# Supplementary Note: Sequential edits to a 93-residue minibinder against a Rieske (2Fe-2S) protein

The target is a Rieske (2Fe-2S) protein from Cellvibrionaceae, shown here as a sequence that may be a single domain of it.

Target sequence: MFHPLEKLHLLHEGYKRAFKVGHLHLLLIQSEGRTFLIENRCPHMDSPLGNGSVRQDIIRCPKHGIEFNLLTGKGSAPGCLAPLKIFTPAYEGNLIGIVL

Starting binder, the first parent sequence: MRKARRETLAERVEREIRTLEREAEKGGKGGDNKIALELAYFYMYRFNNARNREEKREAVKRLKRLVRRLRKGDFSEEAKREVERLYLEAASQ

Modelled complex:
Amino acid sequence: MFHPLEKLHLLHEGYKRAFKVGHLHLLLIQSEGRTFLIENRCPHMDSPLGNGSVRQDIIRCPKHGIEFNLLTGKGSAPGCLAPLKIFTPAYEGNLIGIVL
Amino acid sequence: MRKARRETLAERVEREIRTLEREAEKGGKGGDNKIALELAYFYMYRFNNARNREEKREAVKRLKRLVRRLRKGDFSEEAKREVERLYLEAASQ
């Protein structure tokens, strides 16, 4: 089922907004012409990522500065840290969203 | 094993614009409010994501032309107002 999040024409460089769909906490990002949809939860300490800084395809967690690749979810910290959860956006007309 | 490359958002928007422009020309002289509104929104996406001033100006020109077309055609007042609102927002920047 398609769950709309945002109107496409409202997206722009630097767009970053949090959404909740059921139990999912999501963060929608546009950076350098690319859109990303991720879990709004840092795997390190479960802190929200909405206030994290984004550059290129990297988001930096505001709590401890751990960086995550927005394409793969891989974090910069060594060891057993779980990856950031990445979702594939879906599209219908002027809407971007998620299919669950 | 090679992964299928996913369409970028910009590529999707340009494909949608081409389809809608073609449909608008095929539909004869009658107005289609849904096509007009979707075109306006996609032109606005082009404006908000333009790489340079020339691309922004081209998007504004497309919005202006669409406003003029809606004024001449049989479109709802709601569609006319929304398309004009988008044009004025873009043109003011």
């Amino acid at each position: 089922m398609f769950h709309p999040l945002e109107k496409l024409h409202l997206l722009h460089e630097g767009y970053k907004r949090a959404f909740k769909v059921g139990h999912l906490h999501l963060l929608l990002i546009q950076s350098e012409g690319r859109t990303f949809l991720i879990e709004n939860r840092c795997p390190h300490m479960d802190s929200p990522l909405g206030n994290g800084s984004v550059r290129q395809d990297i988001i930096r967690c505001p709590k401890h500065g751990i960086e995550f690749n927005l394409l793969t979810g891989k974090g910069s910290a060594p060891g057993c840290l779980a990856p950031l959860k990445i979702f594939t956006p879906a599209y219908e007309g002027n809407l971007i969203g998620i299919v669950l | 094993m090679r992964k299928a490359r996913r369409e970028t958002l910009a590529e999707r928007v340009e494909r949608e614009i081409r389809t809608l422009e073609r449909e608008a020309e095929k539909g004869g002289k009658g107005g289609d409010n849904k096509i007009a509104l979707e075109l306006a929104y996609f032109y606005m996406y082009r404006f908000n994501n333009a790489r340079n001033r020339e691309e922004k100006r081209e998007a504004v020109k497309r919005l202006k032309r669409l406003v003029r077309r809606l004024r001449k055609g049989d479109f709802s007042e709601e569609a006319k107002r929304e398309v004009e609102r988008l044009y004025l927002e873009a043109a003011s920047q």

All structures and effects described below are computed by a structure prediction model, and no binding has been measured.

1. The first mutant is R6S/N49Y. In the parent sequence, binder R6 lies in the loop before helix 1 and makes only marginal contact with the target's T88 and P89. Binder N49, on helix 2, uses its side chain to hydrogen-bond to the backbone of the target's L11 and to the target's Q30. Should R6S/N49Y be made, recognition of the target is predicted to deteriorate greatly, and the parent sequence stays in place. The model finds no reliable placement for either new residue. A likely factor is that tyrosine is much larger than asparagine and lacks its amide, although the two edits are not separated here.

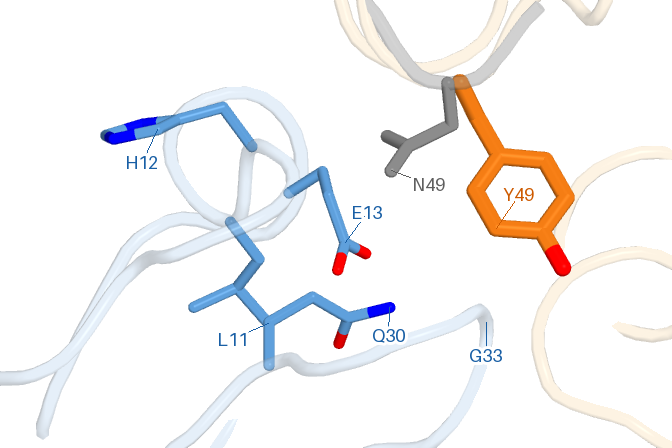
Close-up of N49Y, with the old side chain in gray, the new one in orange and the target's residues, including L11, H12 and Q30, in blue. Here and below, any dashes link polar atoms that lie close in one sampled model; the text follows the consensus of the predictions, so the two can differ.

2. The next mutant is M1S/N49L. Binder M1, at the start of the N-terminal loop, has no lasting contact with the target, whereas N49 makes the hydrogen bonds to L11 and Q30 described above. The M1S/N49L variant is predicted to engage the target much less strongly than the parent sequence does, and it is not carried forward. Again no dependable pose emerges. Leucine is close to asparagine in size but cannot hydrogen-bond through its side chain, so the lost polar contacts are a plausible cause. M1S is the less likely culprit, since M1 touches nothing on the target.

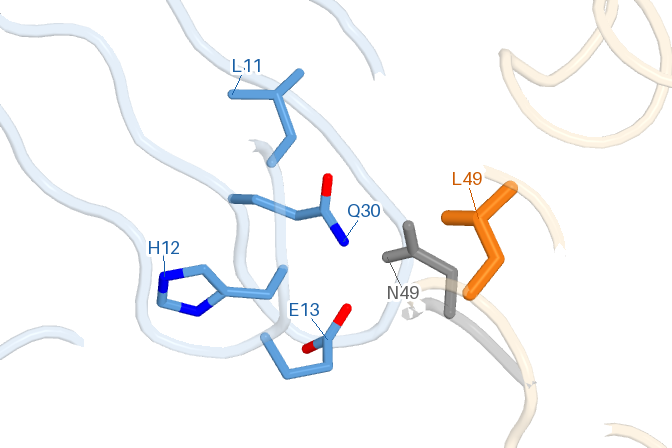
Close-up of N49L, laid onto the pose of the earlier design, with target residues L11, H12, E13 and Q30.

3. The mutant R12Y/Y41E changes both helices. Binder R12, on helix 1, lies against the target's Y91; binder Y41, on helix 2, lies against the target's H9 and N94. Binding to the target is what is examined for R12Y/Y41E, and the predicted result is a gain over the parent sequence, so this mutant becomes the new parent. Binder Y12 now contacts the target's L8 and Y91, and its side chain hydrogen-bonds to the backbone of G93. Binder E41 forms a salt bridge with the target's K7, touches H9 and hydrogen-bonds to N94, while binder F42 also reaches L8. Both new residues add contacts that suit their chemistry, an aromatic ring beside L8 and Y91 and an acid beside a lysine, but their shares of the gain are unresolved.

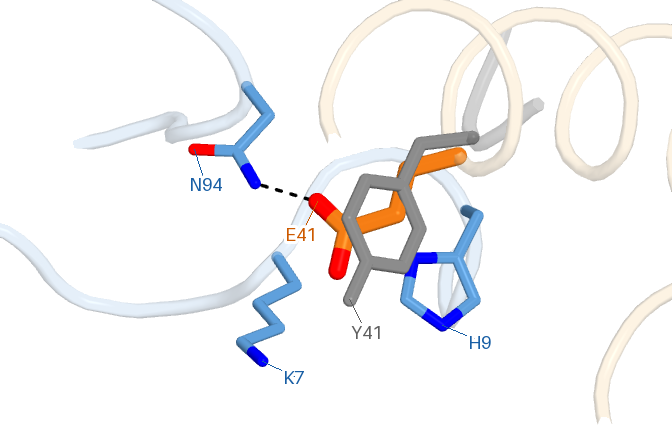
Close-up of Y41E, with target residues K7, H9 and N94.

4. The mutant L9M/E41A starts from that new parent. Binder L9, on helix 1, rests against the target's L8 and Y91, and binder E41 has the contacts with K7, H9 and N94 just described. As a variant of the parent sequence, L9M/E41A is predicted to be a much weaker binder of the target, and the parent is retained. Binder M9 in fact touches more of the target (L8, L11, T35 and Y91) and gains a hydrogen bond from its own backbone to Y91. Binder A41 keeps only a contact with N94. The loss of the charged, polar side chain at 41 may therefore weigh more than the change at 9, though the pair does not prove it.

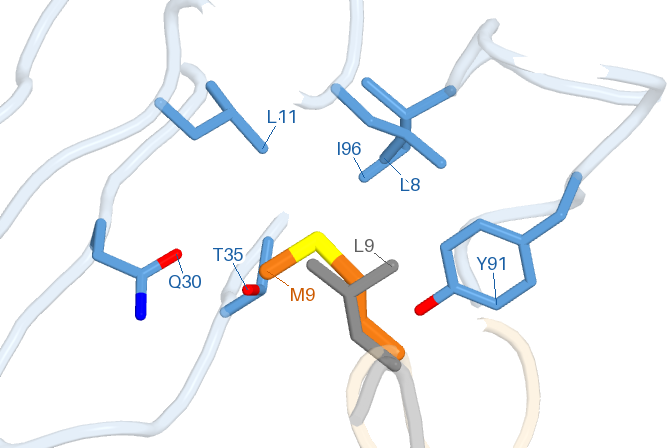
Close-up of L9M, with target residues including L8, L11, T35 and Y91.

5. The mutant R6Q/E41T again alters position 41, together with the N-terminal loop. In the current parent, binder R6 contacts the target's T88, and E41 contacts K7, H9 and N94. For R6Q/E41T, predicted binding deteriorates markedly versus the parent sequence, which remains unchanged. Binder Q6 loses its hold on T88, and binder T41 touches only H9. Threonine is uncharged and shorter than glutamate, which fits the missing contacts with K7 and N94. Both positions lose contacts, so the blame cannot be divided.

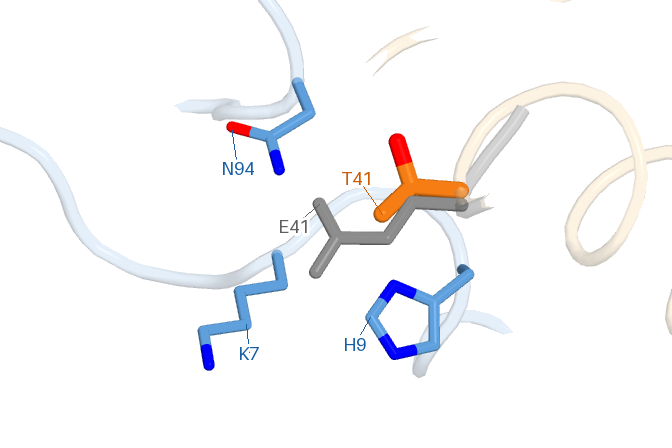
Close-up of E41T, with target residues K7, H9 and N94.

6. The mutant R6K/N49F pairs a charge-conserving edit in the loop with an aromatic one on helix 2. Binder R6 contacts the target's T88, and binder N49 hydrogen-bonds to the L11 backbone and to Q30. If R6K/N49F is made, binding to the target is likely to be much poorer by this prediction, and the parent sequence stands. Binder K6 keeps its contact with T88 and adds a hydrogen bond to it. Binder F49 lies against the target's L11, H12 and Q30, but the hydrogen bonds are gone. A phenyl ring cannot replace them, and that is the likelier source of the loss.

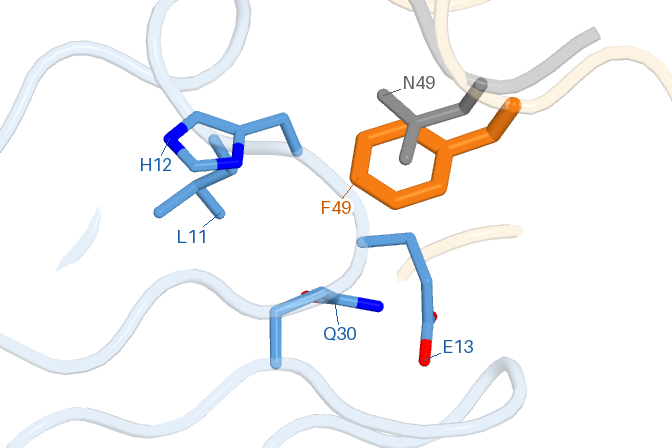
Close-up of N49F, with target residues L11, H12, E13 and Q30.

7. The mutant N49A is a single edit that removes the side-chain amide from binder position 49, and with it the means to hydrogen-bond to the L11 backbone and Q30 of the target. Should N49A be made, recognition of the target is predicted to deteriorate greatly, and the parent sequence is kept. Binder A49 has no lasting contact with the target. Because nothing else changes, this loss belongs to position 49 alone, and it supports the inference that the asparagine's hydrogen bonds matter.

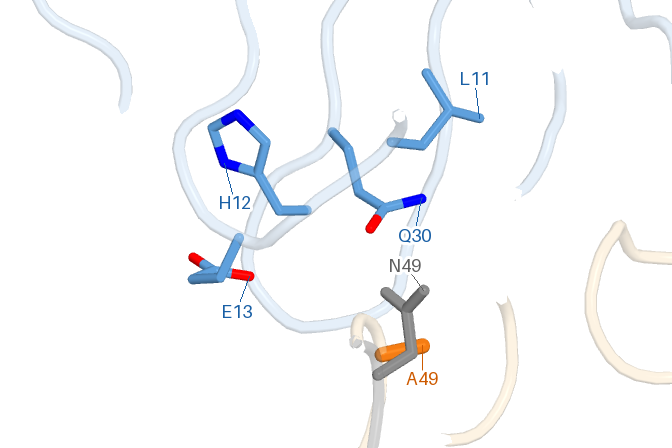
Close-up of N49A, with target residues L11, H12, E13 and Q30.

8. The mutant L9W/Y45I changes one residue on each helix. Binder L9 rests against the target's L8 and Y91; binder Y45, on helix 2, rests against the target's L8 and H9. The L9W/Y45I variant is predicted to engage the target far less strongly than the parent sequence does, and it is set aside. The model offers no trustworthy pose, so there are no new contacts to interpret. Tryptophan may be too bulky for position 9, and isoleucine lacks the aromatic ring of Y45; either edit, or both, could be responsible.

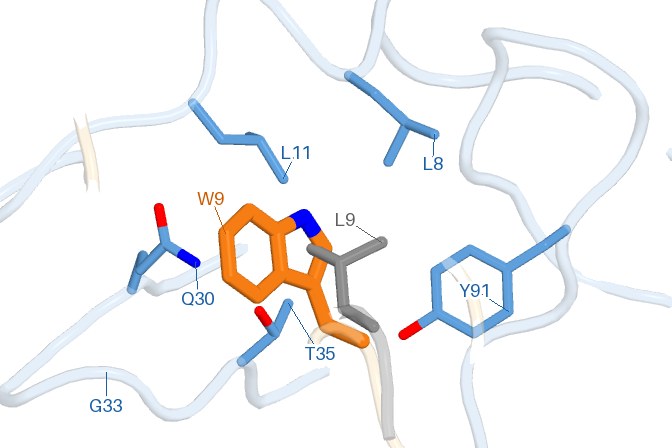
Close-up of L9W, with target residues including L8, L11, T35 and Y91.

9. The mutant K3S replaces a charged residue in the binder's N-terminal loop with a small polar one. Binder K3 has no lasting contact with the target. Binding to the target is what is examined for K3S, and the predicted result is near parity with the parent sequence, which is retained. Binder S3 makes no lasting contact either, consistent with a position outside the interface.

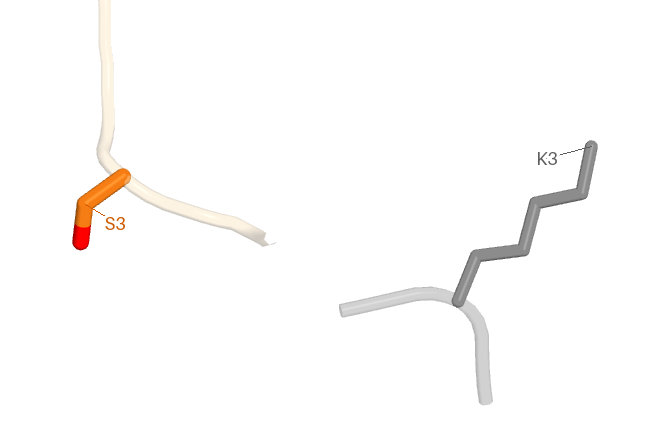
Close-up of K3S, with the old binder laid onto the new pose and no target residue close enough to be drawn.

10. The mutant A4R places a long, charged side chain one position further along the same loop, where binder A4 has no lasting contact with the target. As a variant of the parent sequence, A4R is predicted to be an about equally effective binder of the target, and the parent does not change. Binder R4 finds no partner on the target. Binder E41 additionally touches N94, with no clear effect on the outcome.

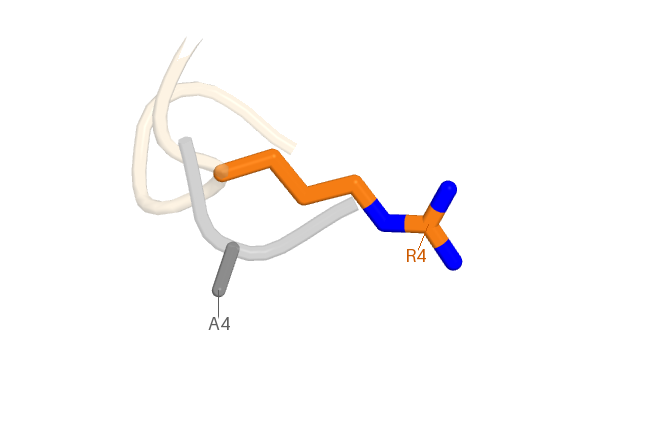
Close-up of A4R, with no target residue close enough to be drawn.

11. The mutant Y12K/N49Y changes helix 1 and helix 2. Binder Y12 lies against the target's L8 and Y91 and hydrogen-bonds to the G93 backbone; binder N49 hydrogen-bonds to the L11 backbone and to Q30. For Y12K/N49Y, predicted binding deteriorates strongly versus the parent sequence, which is kept. No reliable pose is found. Losing N49 is costly even by itself, as N49A shows, so this pair says little about lysine at position 12.

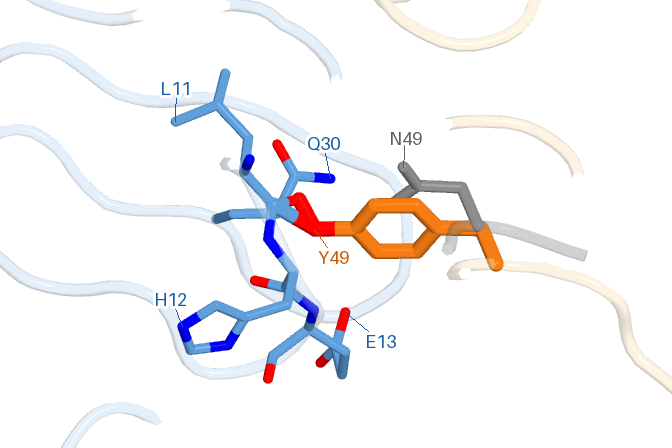
Close-up of N49Y, with target residues L11, H12, E13 and Q30.

12. The mutant L9V is a single edit that trims one hydrophobic residue on helix 1 to a smaller one. Binder L9 rests against the target's L8 and Y91. If L9V is made, binding to the target is likely to be better by this prediction, and the mutant becomes the new parent sequence. Binder V9 touches the target's L11, T35 and Y91 instead. Elsewhere, binder E41 gains contact with N94 but loses its salt bridge with K7, and binder F42 loses L8. With contacts both won and lost, the tally does not explain the gain; a better fit of the smaller side chain is only a possibility.

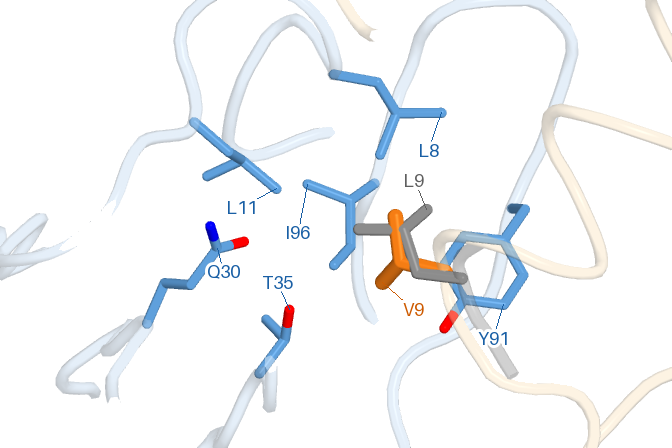
Close-up of L9V, with target residues including L8, L11, T35 and Y91.

13. The mutant M1S/E38L is built on the V9 parent. Neither binder M1, in the loop, nor binder E38, on helix 2, has lasting contact with the target. Should M1S/E38L be made, recognition of the target is predicted to improve, and the mutant is carried forward as the parent sequence. Binder S1 still touches nothing, while binder L38 now lies against the target's G93 and N94. Binder E7, in the loop, also gains a hydrogen bond from its backbone to Y91. The new hydrophobic contact at 38 is the more likely contributor, although the edits are not tested apart.

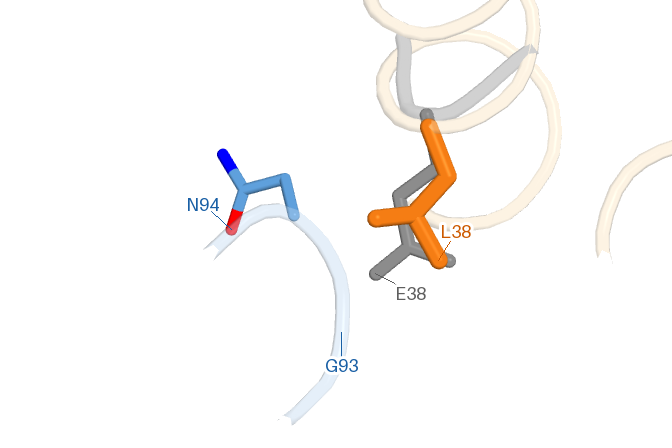
Close-up of E38L, with target residues G93 and N94.

14. The mutant V9L/F42L restores leucine at position 9 and removes an aromatic ring from helix 2. Binder V9 touches the target's L11, T35 and Y91 and hydrogen-bonds through its backbone to Y91; binder F42 lies against N94. The V9L/F42L variant is predicted to engage the target much less strongly than the parent sequence does, and the parent stays. Binder L9 returns to L8 and Y91, binder L42 only grazes L8, G93 and N94, and the backbone hydrogen bonds from positions 7 and 9 disappear. Binder Y45 gains L8. The V9L half agrees with the earlier gain from L9V, but the cost of F42L remains unresolved.

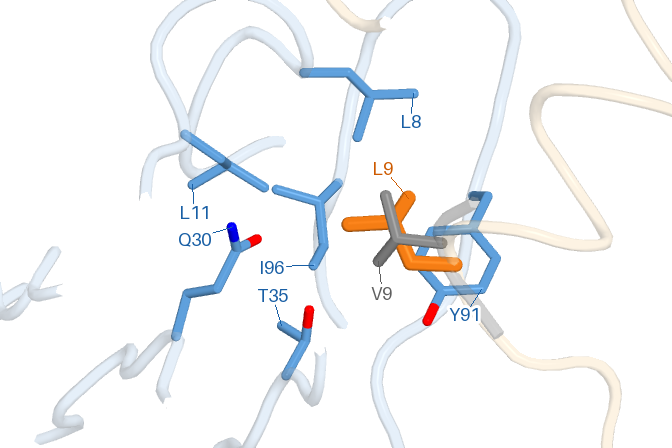
Close-up of V9L, with target residues including L8, L11, T35 and Y91.

15. The mutant Y12S/M44T shortens one side chain on each helix. Binder Y12 contacts the target's L8 and Y91 and hydrogen-bonds to the G93 backbone; binder M44, on helix 2, lies against the target's H9. Binding to the target is what is examined for Y12S/M44T, and the predicted result is a large loss relative to the parent sequence, which is retained. The binder has no dependable pose. Serine and threonine offer far less hydrophobic surface than tyrosine and methionine, a reasonable explanation for the pair but not for either edit alone.

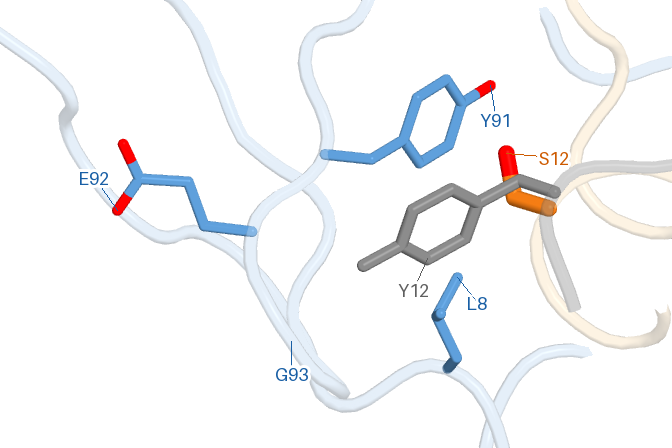
Close-up of Y12S, with target residues L8, Y91, E92 and G93.

16. The mutant V9Y/L38T enlarges position 9 and makes position 38 polar. Binder V9 touches the target's L11, T35 and Y91, with a backbone hydrogen bond to Y91; binder L38 lies against G93 and N94. As a variant of the parent sequence, V9Y/L38T is predicted to be a much weaker binder of the target, and it is not adopted. No reliable pose results. Tyrosine may be too large where valine sits, and threonine is less hydrophobic than leucine, but the two effects cannot be told apart.

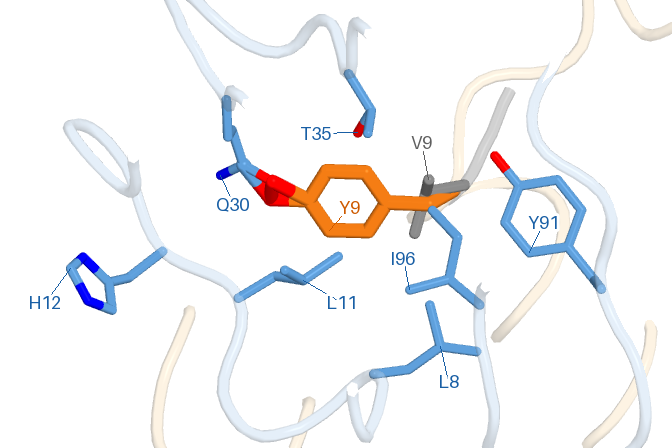
Close-up of V9Y, with target residues including L8, L11, T35 and Y91.

17. The mutant L38M/E41Y edits two helix 2 positions. Binder L38 lies against the target's G93 and N94; binder E41 lies against H9 and N94 and hydrogen-bonds to N94. For L38M/E41Y, predicted binding holds roughly steady versus the parent sequence, which is kept. Binder M38 preserves the contacts with G93 and N94, and binder Y41 still touches H9 and N94 without the hydrogen bond. Methionine is hydrophobic like leucine, and tyrosine keeps a sizeable side chain at 41, which may be why little changes.

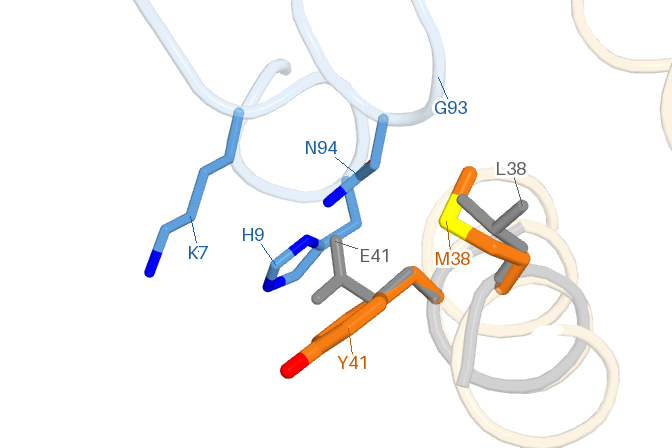
Close-up of E41Y and L38M, with target residues K7, H9, G93 and N94.

The best design overall is the M1S/E38L mutant, which differs from the starting binder by M1S, L9V, R12Y, E38L and Y41E and is predicted to bind far better than it.

Final binder sequence: SRKARRETVAEYVEREIRTLEREAEKGGKGGDNKIALLLAEFYMYRFNNARNREEKREAVKRLKRLVRRLRKGDFSEEAKREVERLYLEAASQ

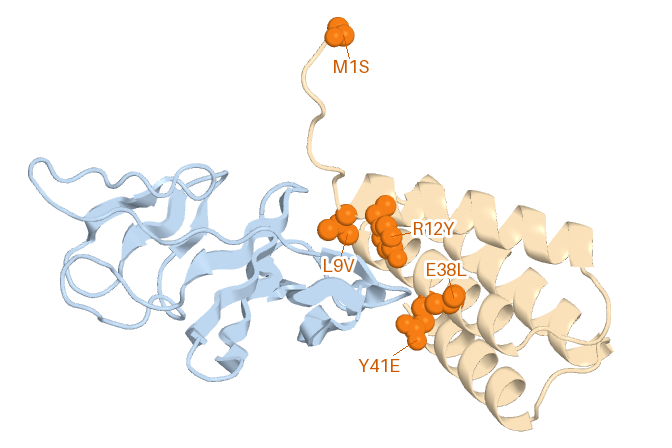
The whole final complex, with the target in pale blue, the binder in pale orange and the side chains that differ from the start as orange spheres.

Taken together, the predictions favor a binder that lays two helices against the target's L8–L11 stretch and its Y91–N94 stretch. The clearest requirement is asparagine at binder position 49, hydrogen-bonding to the L11 backbone and Q30: alanine alone is costly there, and every pair replacing it with a larger or hydrophobic residue also fares badly. Position 9 favors a compact hydrophobic residue. Valine outperforms leucine in a single edit, while methionine, tryptophan and tyrosine appear only in failing pairs. Tyrosine at 12 suits L8, Y91 and the G93 backbone, though its evidence comes entirely from paired edits. Position 38 favors a hydrophobic residue, leucine or methionine, against G93 and N94. Position 41 accepts glutamate or, beside methionine at 38, tyrosine, so a negative charge is not essential; the smaller alanine and threonine are doubtful. F42, M44 and Y45 supply hydrophobic or aromatic contact and are best kept, with their individual worth untested. N48 hydrogen-bonds to the H9 backbone and is never varied. The role of R6 stays open, and loop positions 3 and 4 tolerate change. What the predictions advise against is losing the polar side chain at 49, crowding position 9, or stripping hydrophobic surface from the helix faces that meet the target.